# A nanobody against a Desulfovibrionaceae 4Fe-4S protein

Target, a 4Fe-4S protein from Desulfovibrionaceae: MGNESERTALRPVVHIDPARCLGCGQCLTSCPQRALTIRRGLAALADESWCDGLGRCLGHCSADALSLRTRPAAPFVPATGGRQ

Starting nanobody (VHH): QVQLVESGGGSVQAGGSLRLSCAASGSTSYILLMGWFRQAPGKEREGVAALIKYSGSKYYADSVKGRFTVSLDNAKNTVYLQMNSLKPEDTALYYCAASEYVYSSKLDSSRYDYWGQGTQVTVSA

Modelled complex:
């Protein structure tokens, strides 16, 4: 997005290691922002802007597939804040 | 790269206090987790306290809860460990460590990429 559209900023976002993920879905309900979904049998971000970077999901993965990592990402949009 | 420099170690009588500092410099914008570890002679290195920079969340080993407080000065990229009610068993070499990643365990030394040289804390009876 180098044009007139939205910019990114460095912030924490959840990362899902596909080599470790078992696709069990335990992490989905642990996220108050509902940022996680199952895609092709694995946990994935539904939208990076939905992840608040607080890591509430981290303790709910027995496969240790989840971590927080700082990276360029779209600004956070809360569940109550008109997601589109 | 990230450099970590600890300071504030020393000798103190049991019941006393010390404050350790760890100044981070270099390419620090990706650092998300900072922690304190310690290693006593003949023992394995153990996690003491950790702090997530983004959220300010703090984590402590059970052996130090209520006595030690970790804190961060964002402007100086400096993390502190306030150690109160010190005991002889707190005697150890204390290390500052940092990571660009946060996993479920915040006190697991294998998850930290950057390490300081350590500062000695000695608590006499």
């Amino acid at each position: 997005m180098g044009n007139e559209s939205e910019r990114t900023a460095l912030r924490p976002v959840v990362h899902i290691d596909p080599a470790r993920c078992l696709g069990c879905g335990q992490c989905l309900t642990s996220c108050p922002q509902r940022a996680l979904t199952i895609r092709r049998g694995l946990a994935a971000l539904a939208d990076e802007s939905w992840c608040d970077g607080l890591g509430r999901c981290l303790g709910h993965c027995s496969a240790d597939a989840l971590s927080l990592r700082t990276r360029p990402a779209a600004p956070f949009v809360p569940a109550t804040g008109g997601r589109q | 790269q990230v450099q970590l420099v600890e300071s504030g170690g020393g000798s103190v009588q049991a019941g006393g206090s010390l404050r350790l500092s760890c100044a981070a410099s270099g390419s620090t914008s990706y650092i998300l987790l900072m922690g304190w570890f310690r290693q006593a002679p003949g023992k394995e290195r153990e996690g003491v306290a950790a702090l997530i920079k983004y959220s300010g969340s703090k984590y402590y080993a059970d052996s130090v809860k209520g006595r030690f407080t970790v804190s961060l000065d964002n402007a100086k990229n400096t993390v502190y460990l306030q150690m109160n009610s010190l005991k002889p068993e707190d005697t150890a070499l204390y290390y500052c460590a940092a990571s660009e990643y946060v996993y479920s365990s915040k006190l697991d030394s294998s998850r930290y990429d950057y390490w300081g040289q350590g500062t000695q804390v000695t608590v006499s009876a």

The target site combines strand residues (Leu10, Pro12 and Leu66 to Thr70) with loops that include Arg20, Gly53, Leu54, Leu58 and Asp64. Numbering runs sequentially along each chain, without an antibody scheme. All structures and binding outcomes here are computed, and none has been tested by experiment.

In the nanobody's CDR1, Tyr30 rests on target Leu10 and Thr70, and Leu32 on Pro12 and Leu68. Tyr54 of CDR2 also meets Pro12. In CDR3, Tyr101 lies against target Arg69, Val102 pairs its backbone with Leu68, Tyr103 touches Ser67, and Arg111 forms a salt bridge with Asp64.

Mutations are always in the nanobody. Each design is compared with the parent sequence, the best one so far, which stays in place until another surpasses it.

## CDR1 and the CDR3 contacts

Design 1 changes Leu32 to Met and is a poorer predicted binder. Leucine sits against target Pro12 and Leu68, whereas the methionine variant finds no reliable pose. Both are hydrophobic, so the compact, branched shape of leucine may be what suits this patch.

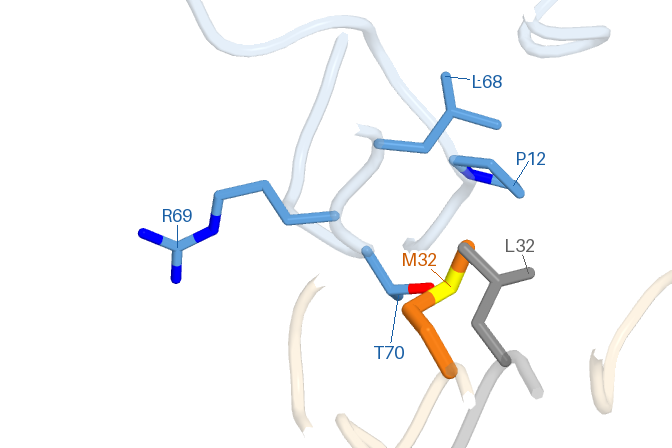
Leu32 to Met near target Pro12 and Leu68, with the old side chain gray, the new one orange and target residues blue. Here and below, any dashes link polar atoms that lie close in one sampled model; the description keeps to bonds found in a majority of the models.

Design 2 combines Tyr101 to Phe with Ser104 to Lys, and predicted binding is improved. Phe101 keeps the contact with target Arg69. Ser104 only grazes the target, but the longer lysine lies along Leu58 and Gly59 and hydrogen-bonds to the Cys61 backbone. That reach is a plausible source of the gain, although neither mutation is tested alone. Both enter the parent sequence.

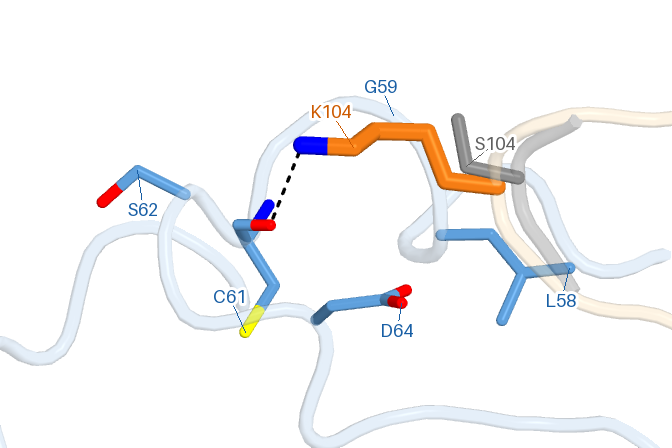
Ser104 to Lys beside target Leu58, Gly59 and Cys61.

Design 3, Tyr30 to Trp, is disfavored by the calculation. The larger ring meets the same target residues, Leu10 and Thr70, so the extra bulk brings no new partner. The contacts do not otherwise explain the decline.

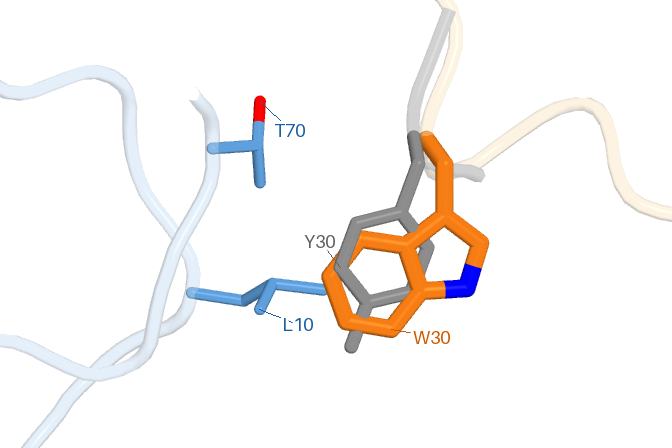
Tyr30 to Trp against target Leu10 and Thr70.

Design 4 carries Tyr30 to Trp, Leu32 to Thr, Tyr103 to Asn and Arg111 to Ala. It is a far poorer predicted binder, with no dependable pose. Threonine offers less hydrophobic surface to target Pro12 and Leu68, asparagine replaces the ring on Ser67, and alanine cannot pair with Asp64. Any of these could contribute, as could the tryptophan.

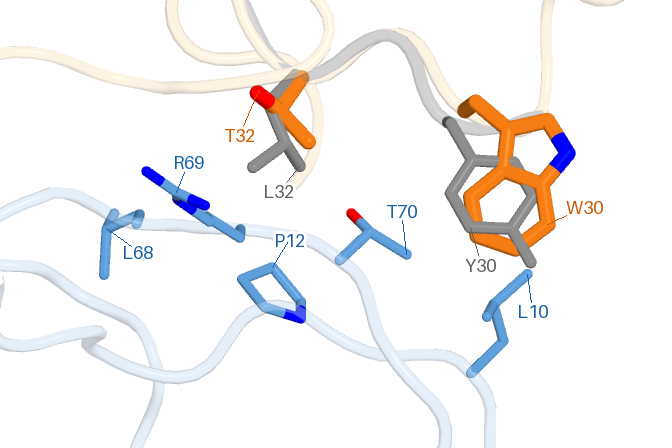
Leu32 to Thr and Tyr30 to Trp, overlaid on the parent's pose near target Leu10, Pro12, Leu68 and Thr70.

Design 5, Tyr30 to Pro, is expected to hurt binding severely. The model can no longer place the nanobody with confidence. Proline removes the aromatic face covering target Leu10 and Thr70, and may also distort CDR1.

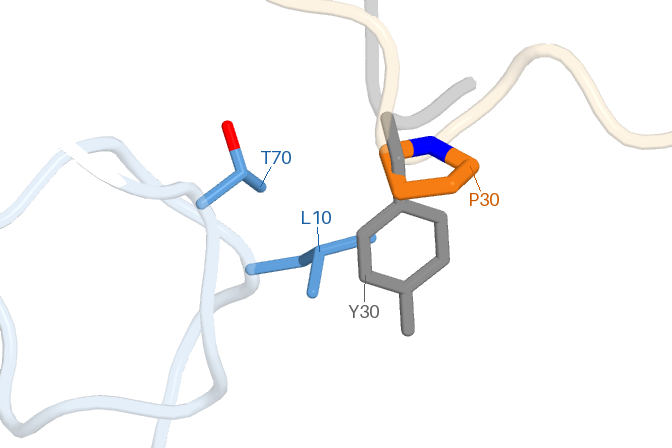
Tyr30 to Pro near target Leu10 and Thr70.

## CDR3 along the target strand

In design 6, Val102 to Pro, predicted binding is sharply reduced. Valine touches target Leu68 and hydrogen-bonds to it, backbone to backbone. Proline lacks an amide hydrogen and fits poorly into paired strands, which may explain why no convincing complex emerges.

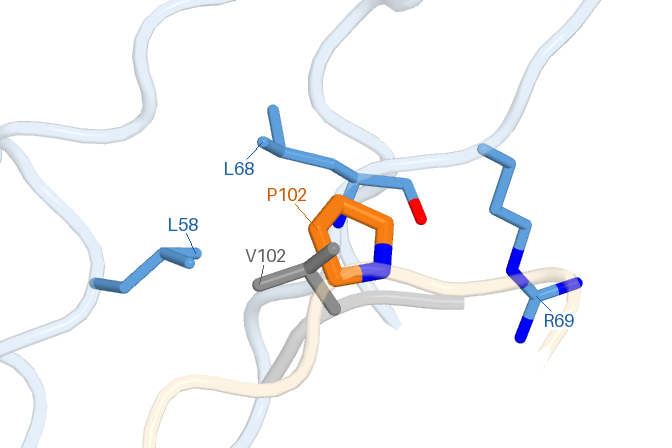
Val102 to Pro, overlaid on the parent's pose beside target Leu58, Leu68 and Arg69.

Design 7, Val102 to Arg, is strongly disfavored by the calculation. It too lacks a reliable pose. Arginine retains the amide hydrogen, so the side chain evidently matters as well: a long, charged group is probably ill suited to valine's place against target Leu68.

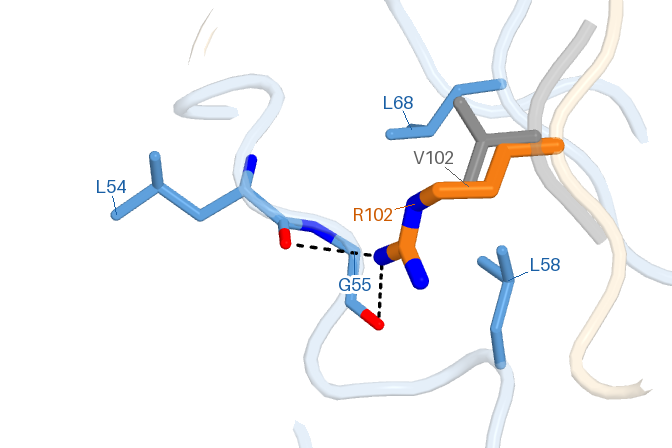
Val102 to Arg among target Leu54, Leu58 and Leu68.

Design 8 changes Tyr103 to Arg and is a better predicted binder. Arginine preserves the contact with target Ser67 but brings a positive charge near Arg69, which would ordinarily be a cost. The contacts leave the gain unexplained. Arg103 joins the parent sequence.

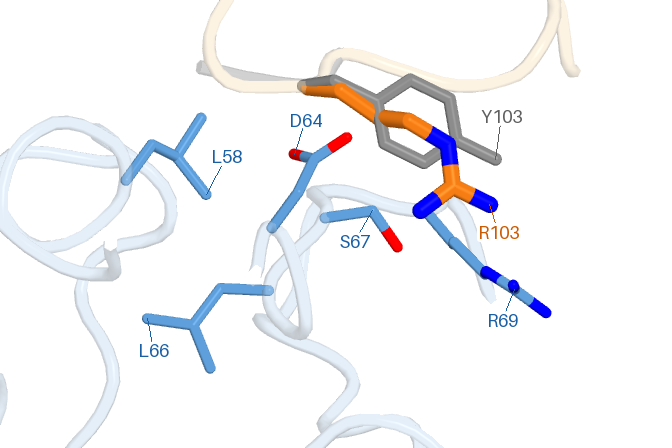
Tyr103 to Arg near target Asp64, Ser67 and Arg69.

## CDR2 and the neighboring loops

Design 9 brings together Leu32 to Met, Tyr54 to Asp, Phe101 to Met and Val102 to Leu, and is inferior by the score. Met32, Met101 and Leu102 all keep their predecessors' contacts, so methionine at 32 does not always prevent docking. Tyr54 covers target Pro12, Gly53 and Leu54, while the short, charged aspartate only brushes Pro12. This lost coverage is a likely cause, but it is not isolated.

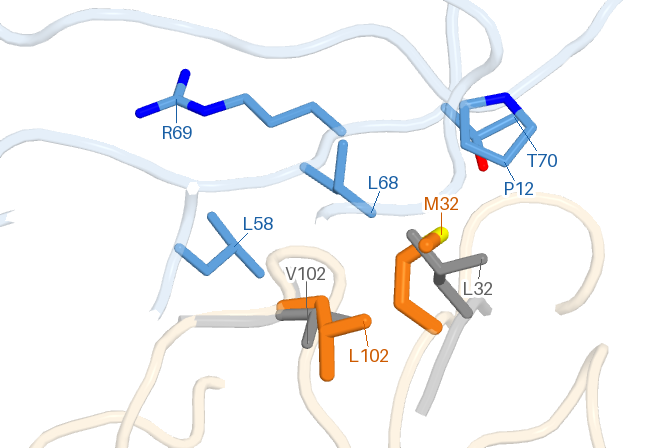
Val102 to Leu and Leu32 to Met near target Pro12, Leu58 and Leu68.

Design 10 pairs Ser55 to Tyr with Phe101 to Trp, and predicted binding is reduced. Where serine scarcely reaches target Leu54, tyrosine lies against Gly53 and Leu54 and hydrogen-bonds to the Asp52 and Gly53 backbones. Trp101 adds target His15 and Ser67 to its Arg69 contact. However, nanobody Tyr54 trades Leu54 for Arg11, and Val102 loses Leu58. The larger rings may gain their contacts by displacing useful ones.

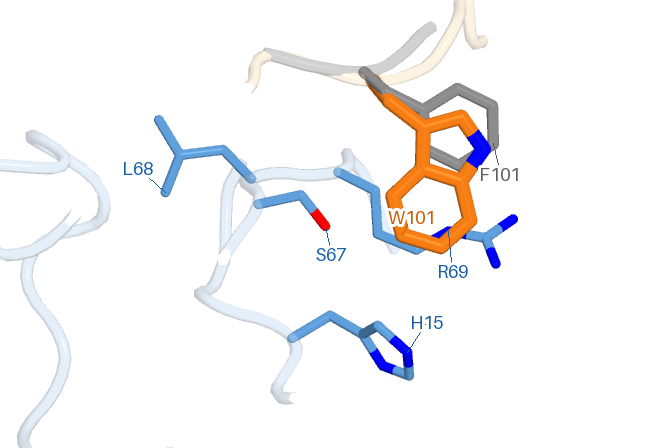
Phe101 to Trp beside target His15, Ser67 and Arg69.

Design 11 makes the mutations Tyr54 to Trp, Phe101 to Trp, Val102 to Thr and Arg103 to Pro. It is far inferior by the score, and its pose is unresolved. Threonine puts a hydroxyl between target Leu58 and Leu68, proline constrains the adjoining backbone, and the tryptophans add bulk near Pro12 and Arg69. Their effects cannot be separated.

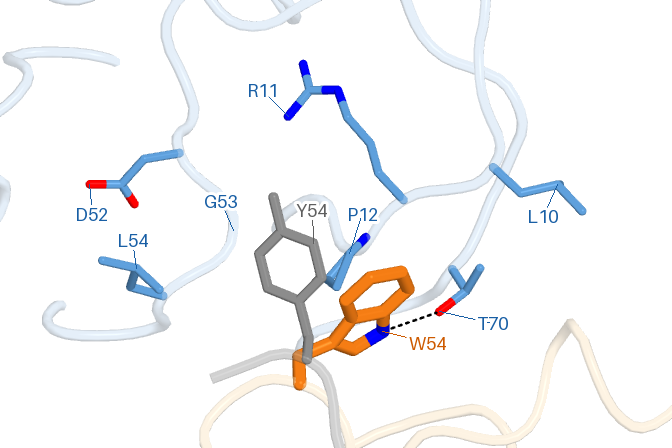
Tyr54 to Trp near target Pro12, Gly53 and Leu54.

## The rings of CDR1 and CDR2 and their surroundings

Design 12, Tyr30 to His, is a poorer predicted binder. Histidine still meets target Leu10 and Thr70, though its smaller, more polar ring may cover them less well. With both a larger and a smaller ring disfavored, tyrosine appears the closest fit among those tried in this setting.

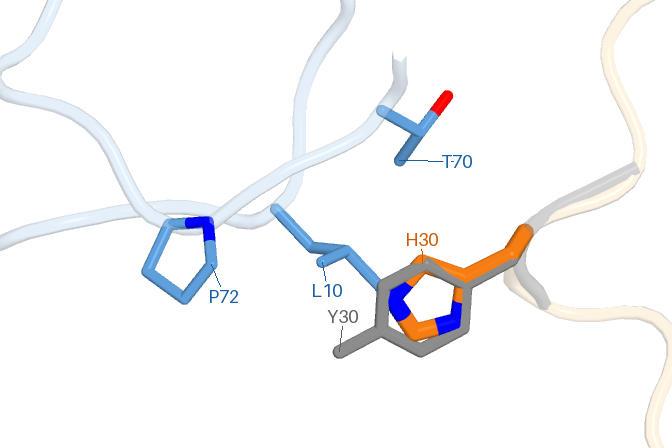
Tyr30 to His against target Leu10 and Thr70.

Design 13, Tyr54 to His, is favored by the calculation. Histidine stays on target Pro12, gives up Leu54, and replaces simple contact with Gly53 by a hydrogen bond to its backbone. Elsewhere, Leu32 gains Arg69, while Arg103 leaves Ser67 and Lys104 loses its bond to Cys61. A ring that offers both surface and a polar bond may explain the net gain. His54 is carried forward.

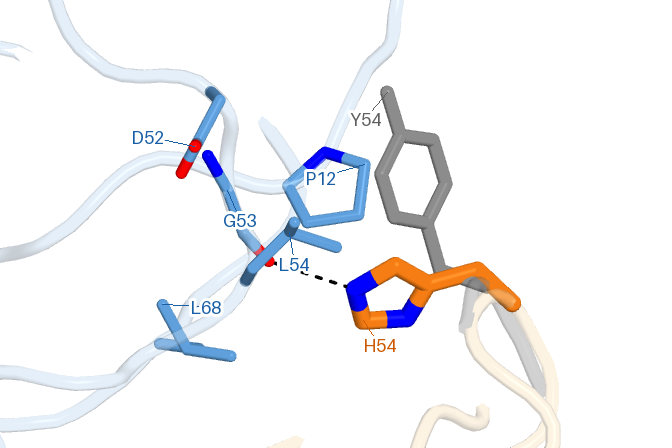
Tyr54 to His beside target Pro12, Gly53 and Leu54.

With design 14, Leu32 to Phe and Ser55 to Met, predicted binding is greatly reduced. No trustworthy pose remains. Phenylalanine may crowd the space leucine fills against target Pro12, Leu68 and Arg69, but the longer side chain at 55, near target Leu54, could also be responsible.

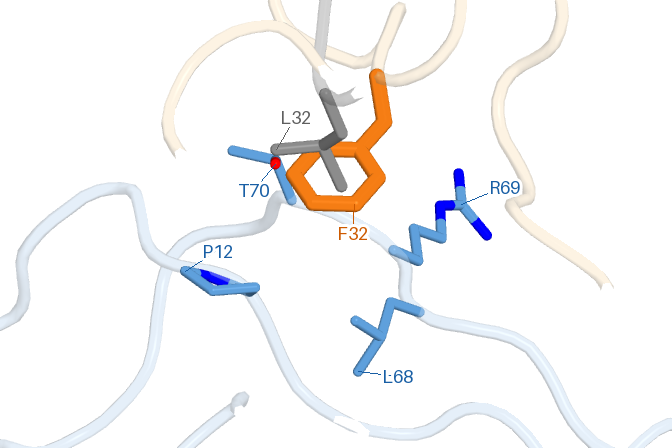
Leu32 to Phe near target Pro12, Leu68 and Arg69.

Design 15, Ser57 to Arg, is expected to hurt binding badly. Neither side chain at this CDR2 position holds a lasting contact with the target, so the interface offers no explanation. An indirect effect on loop shape is possible.

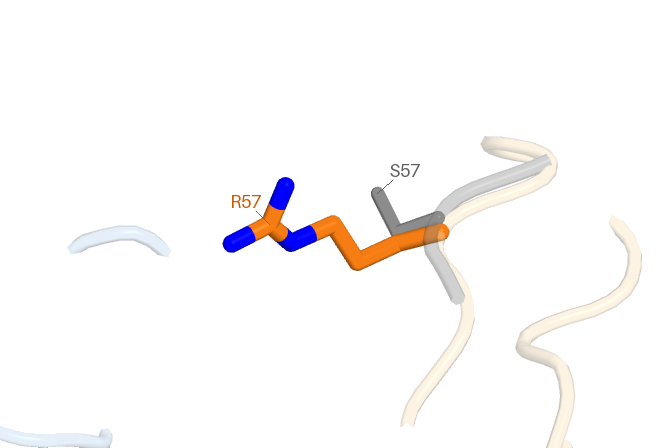
Ser57 to Arg, with no target residue near enough to draw.

## The target's charged residues

Design 16, Arg103 to Lys, is inferior by the score. The parent's arginine lies near the like charge of target Arg69. Lysine instead touches Ser67 and engages Asp64 through a salt bridge and a hydrogen bond to its backbone, while approaching the positive Arg20. Lys104 also regains its Cys61 bond. These mostly attractive changes do not account for the decline.

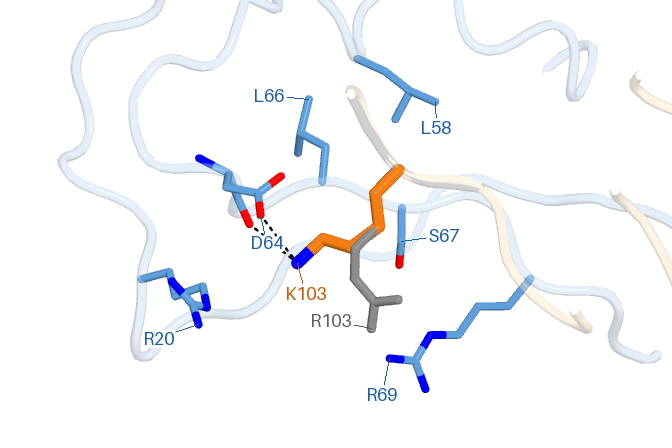
Arg103 to Lys among target Arg20, Asp64, Ser67 and Arg69.

Design 17 combines Ser29 to Glu, Tyr30 to His, Phe101 to Glu and Asp113 to Ala, and predicted binding is improved. Glu101 replaces a ring resting on target Arg69 with a salt bridge to it. Arg103 now bonds to both the side chain and the backbone of Asp64, though it also nears Arg20. His30 keeps Leu10 and Thr70, Glu29 just grazes Thr70, and position 113 remains without a stable contact.

Charge pairing is a reasonable explanation, but no single mutation can take the credit. His30, disfavored alone in an earlier parent, may simply be tolerated here. All of these mutations are kept.

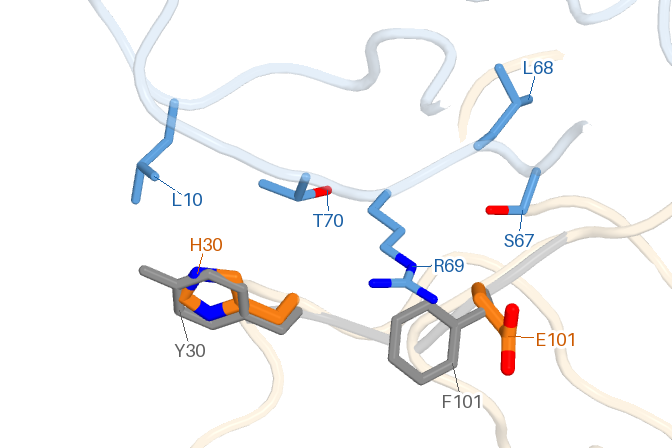
Tyr30 to His and Phe101 to Glu near target Leu10, Arg69 and Thr70.

## The assembled interface

Design 17 is the best overall, a far better predicted binder than the starting nanobody, with a confidently modelled interface. It carries Glu29, His30, His54, Glu101, Arg103, Lys104 and Ala113.

Final sequence: QVQLVESGGGSVQAGGSLRLSCAASGSTEHILLMGWFRQAPGKEREGVAALIKHSGSKYYADSVKGRFTVSLDNAKNTVYLQMNSLKPEDTALYYCAASEEVRKSKLDSSRYAYWGQGTQVTVSA

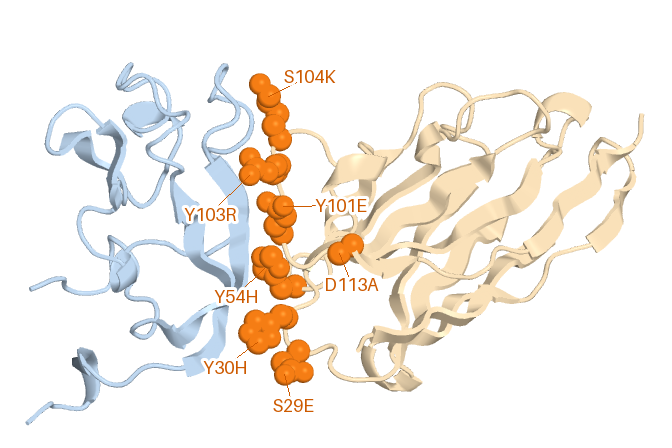
The final complex, with the target pale blue, the nanobody pale orange and side chains that differ from the start as orange spheres.

The predictions favor a nanobody whose CDR3 pairs with the target strand at Leu68, with valine at 102 seated between target Leu58 and Leu68. Around this hydrophobic center, the best design places Glu101 against target Arg69, Arg103 and Arg111 against Asp64, and Lys104 along Leu58 and Gly59, reaching the Cys61 backbone. Arginine at 103 is preferred to tyrosine or lysine, while the support for Glu101 and Lys104 comes only from combined mutations.

In the other loops, the calculations favor leucine at 32 against target Pro12 and Leu68, histidine at 54 to touch Pro12 and bond to Gly53, and a moderately sized aromatic ring at 30 over Leu10 and Thr70. They disfavor proline at 30 or 102, arginine at 57 or 102, tryptophan at 30 and methionine at 32. Designs with larger side chains at 55 or tryptophan at 101 also fall behind, though always with other mutations present. On this target, additional contacts do not by themselves make a better predicted binder.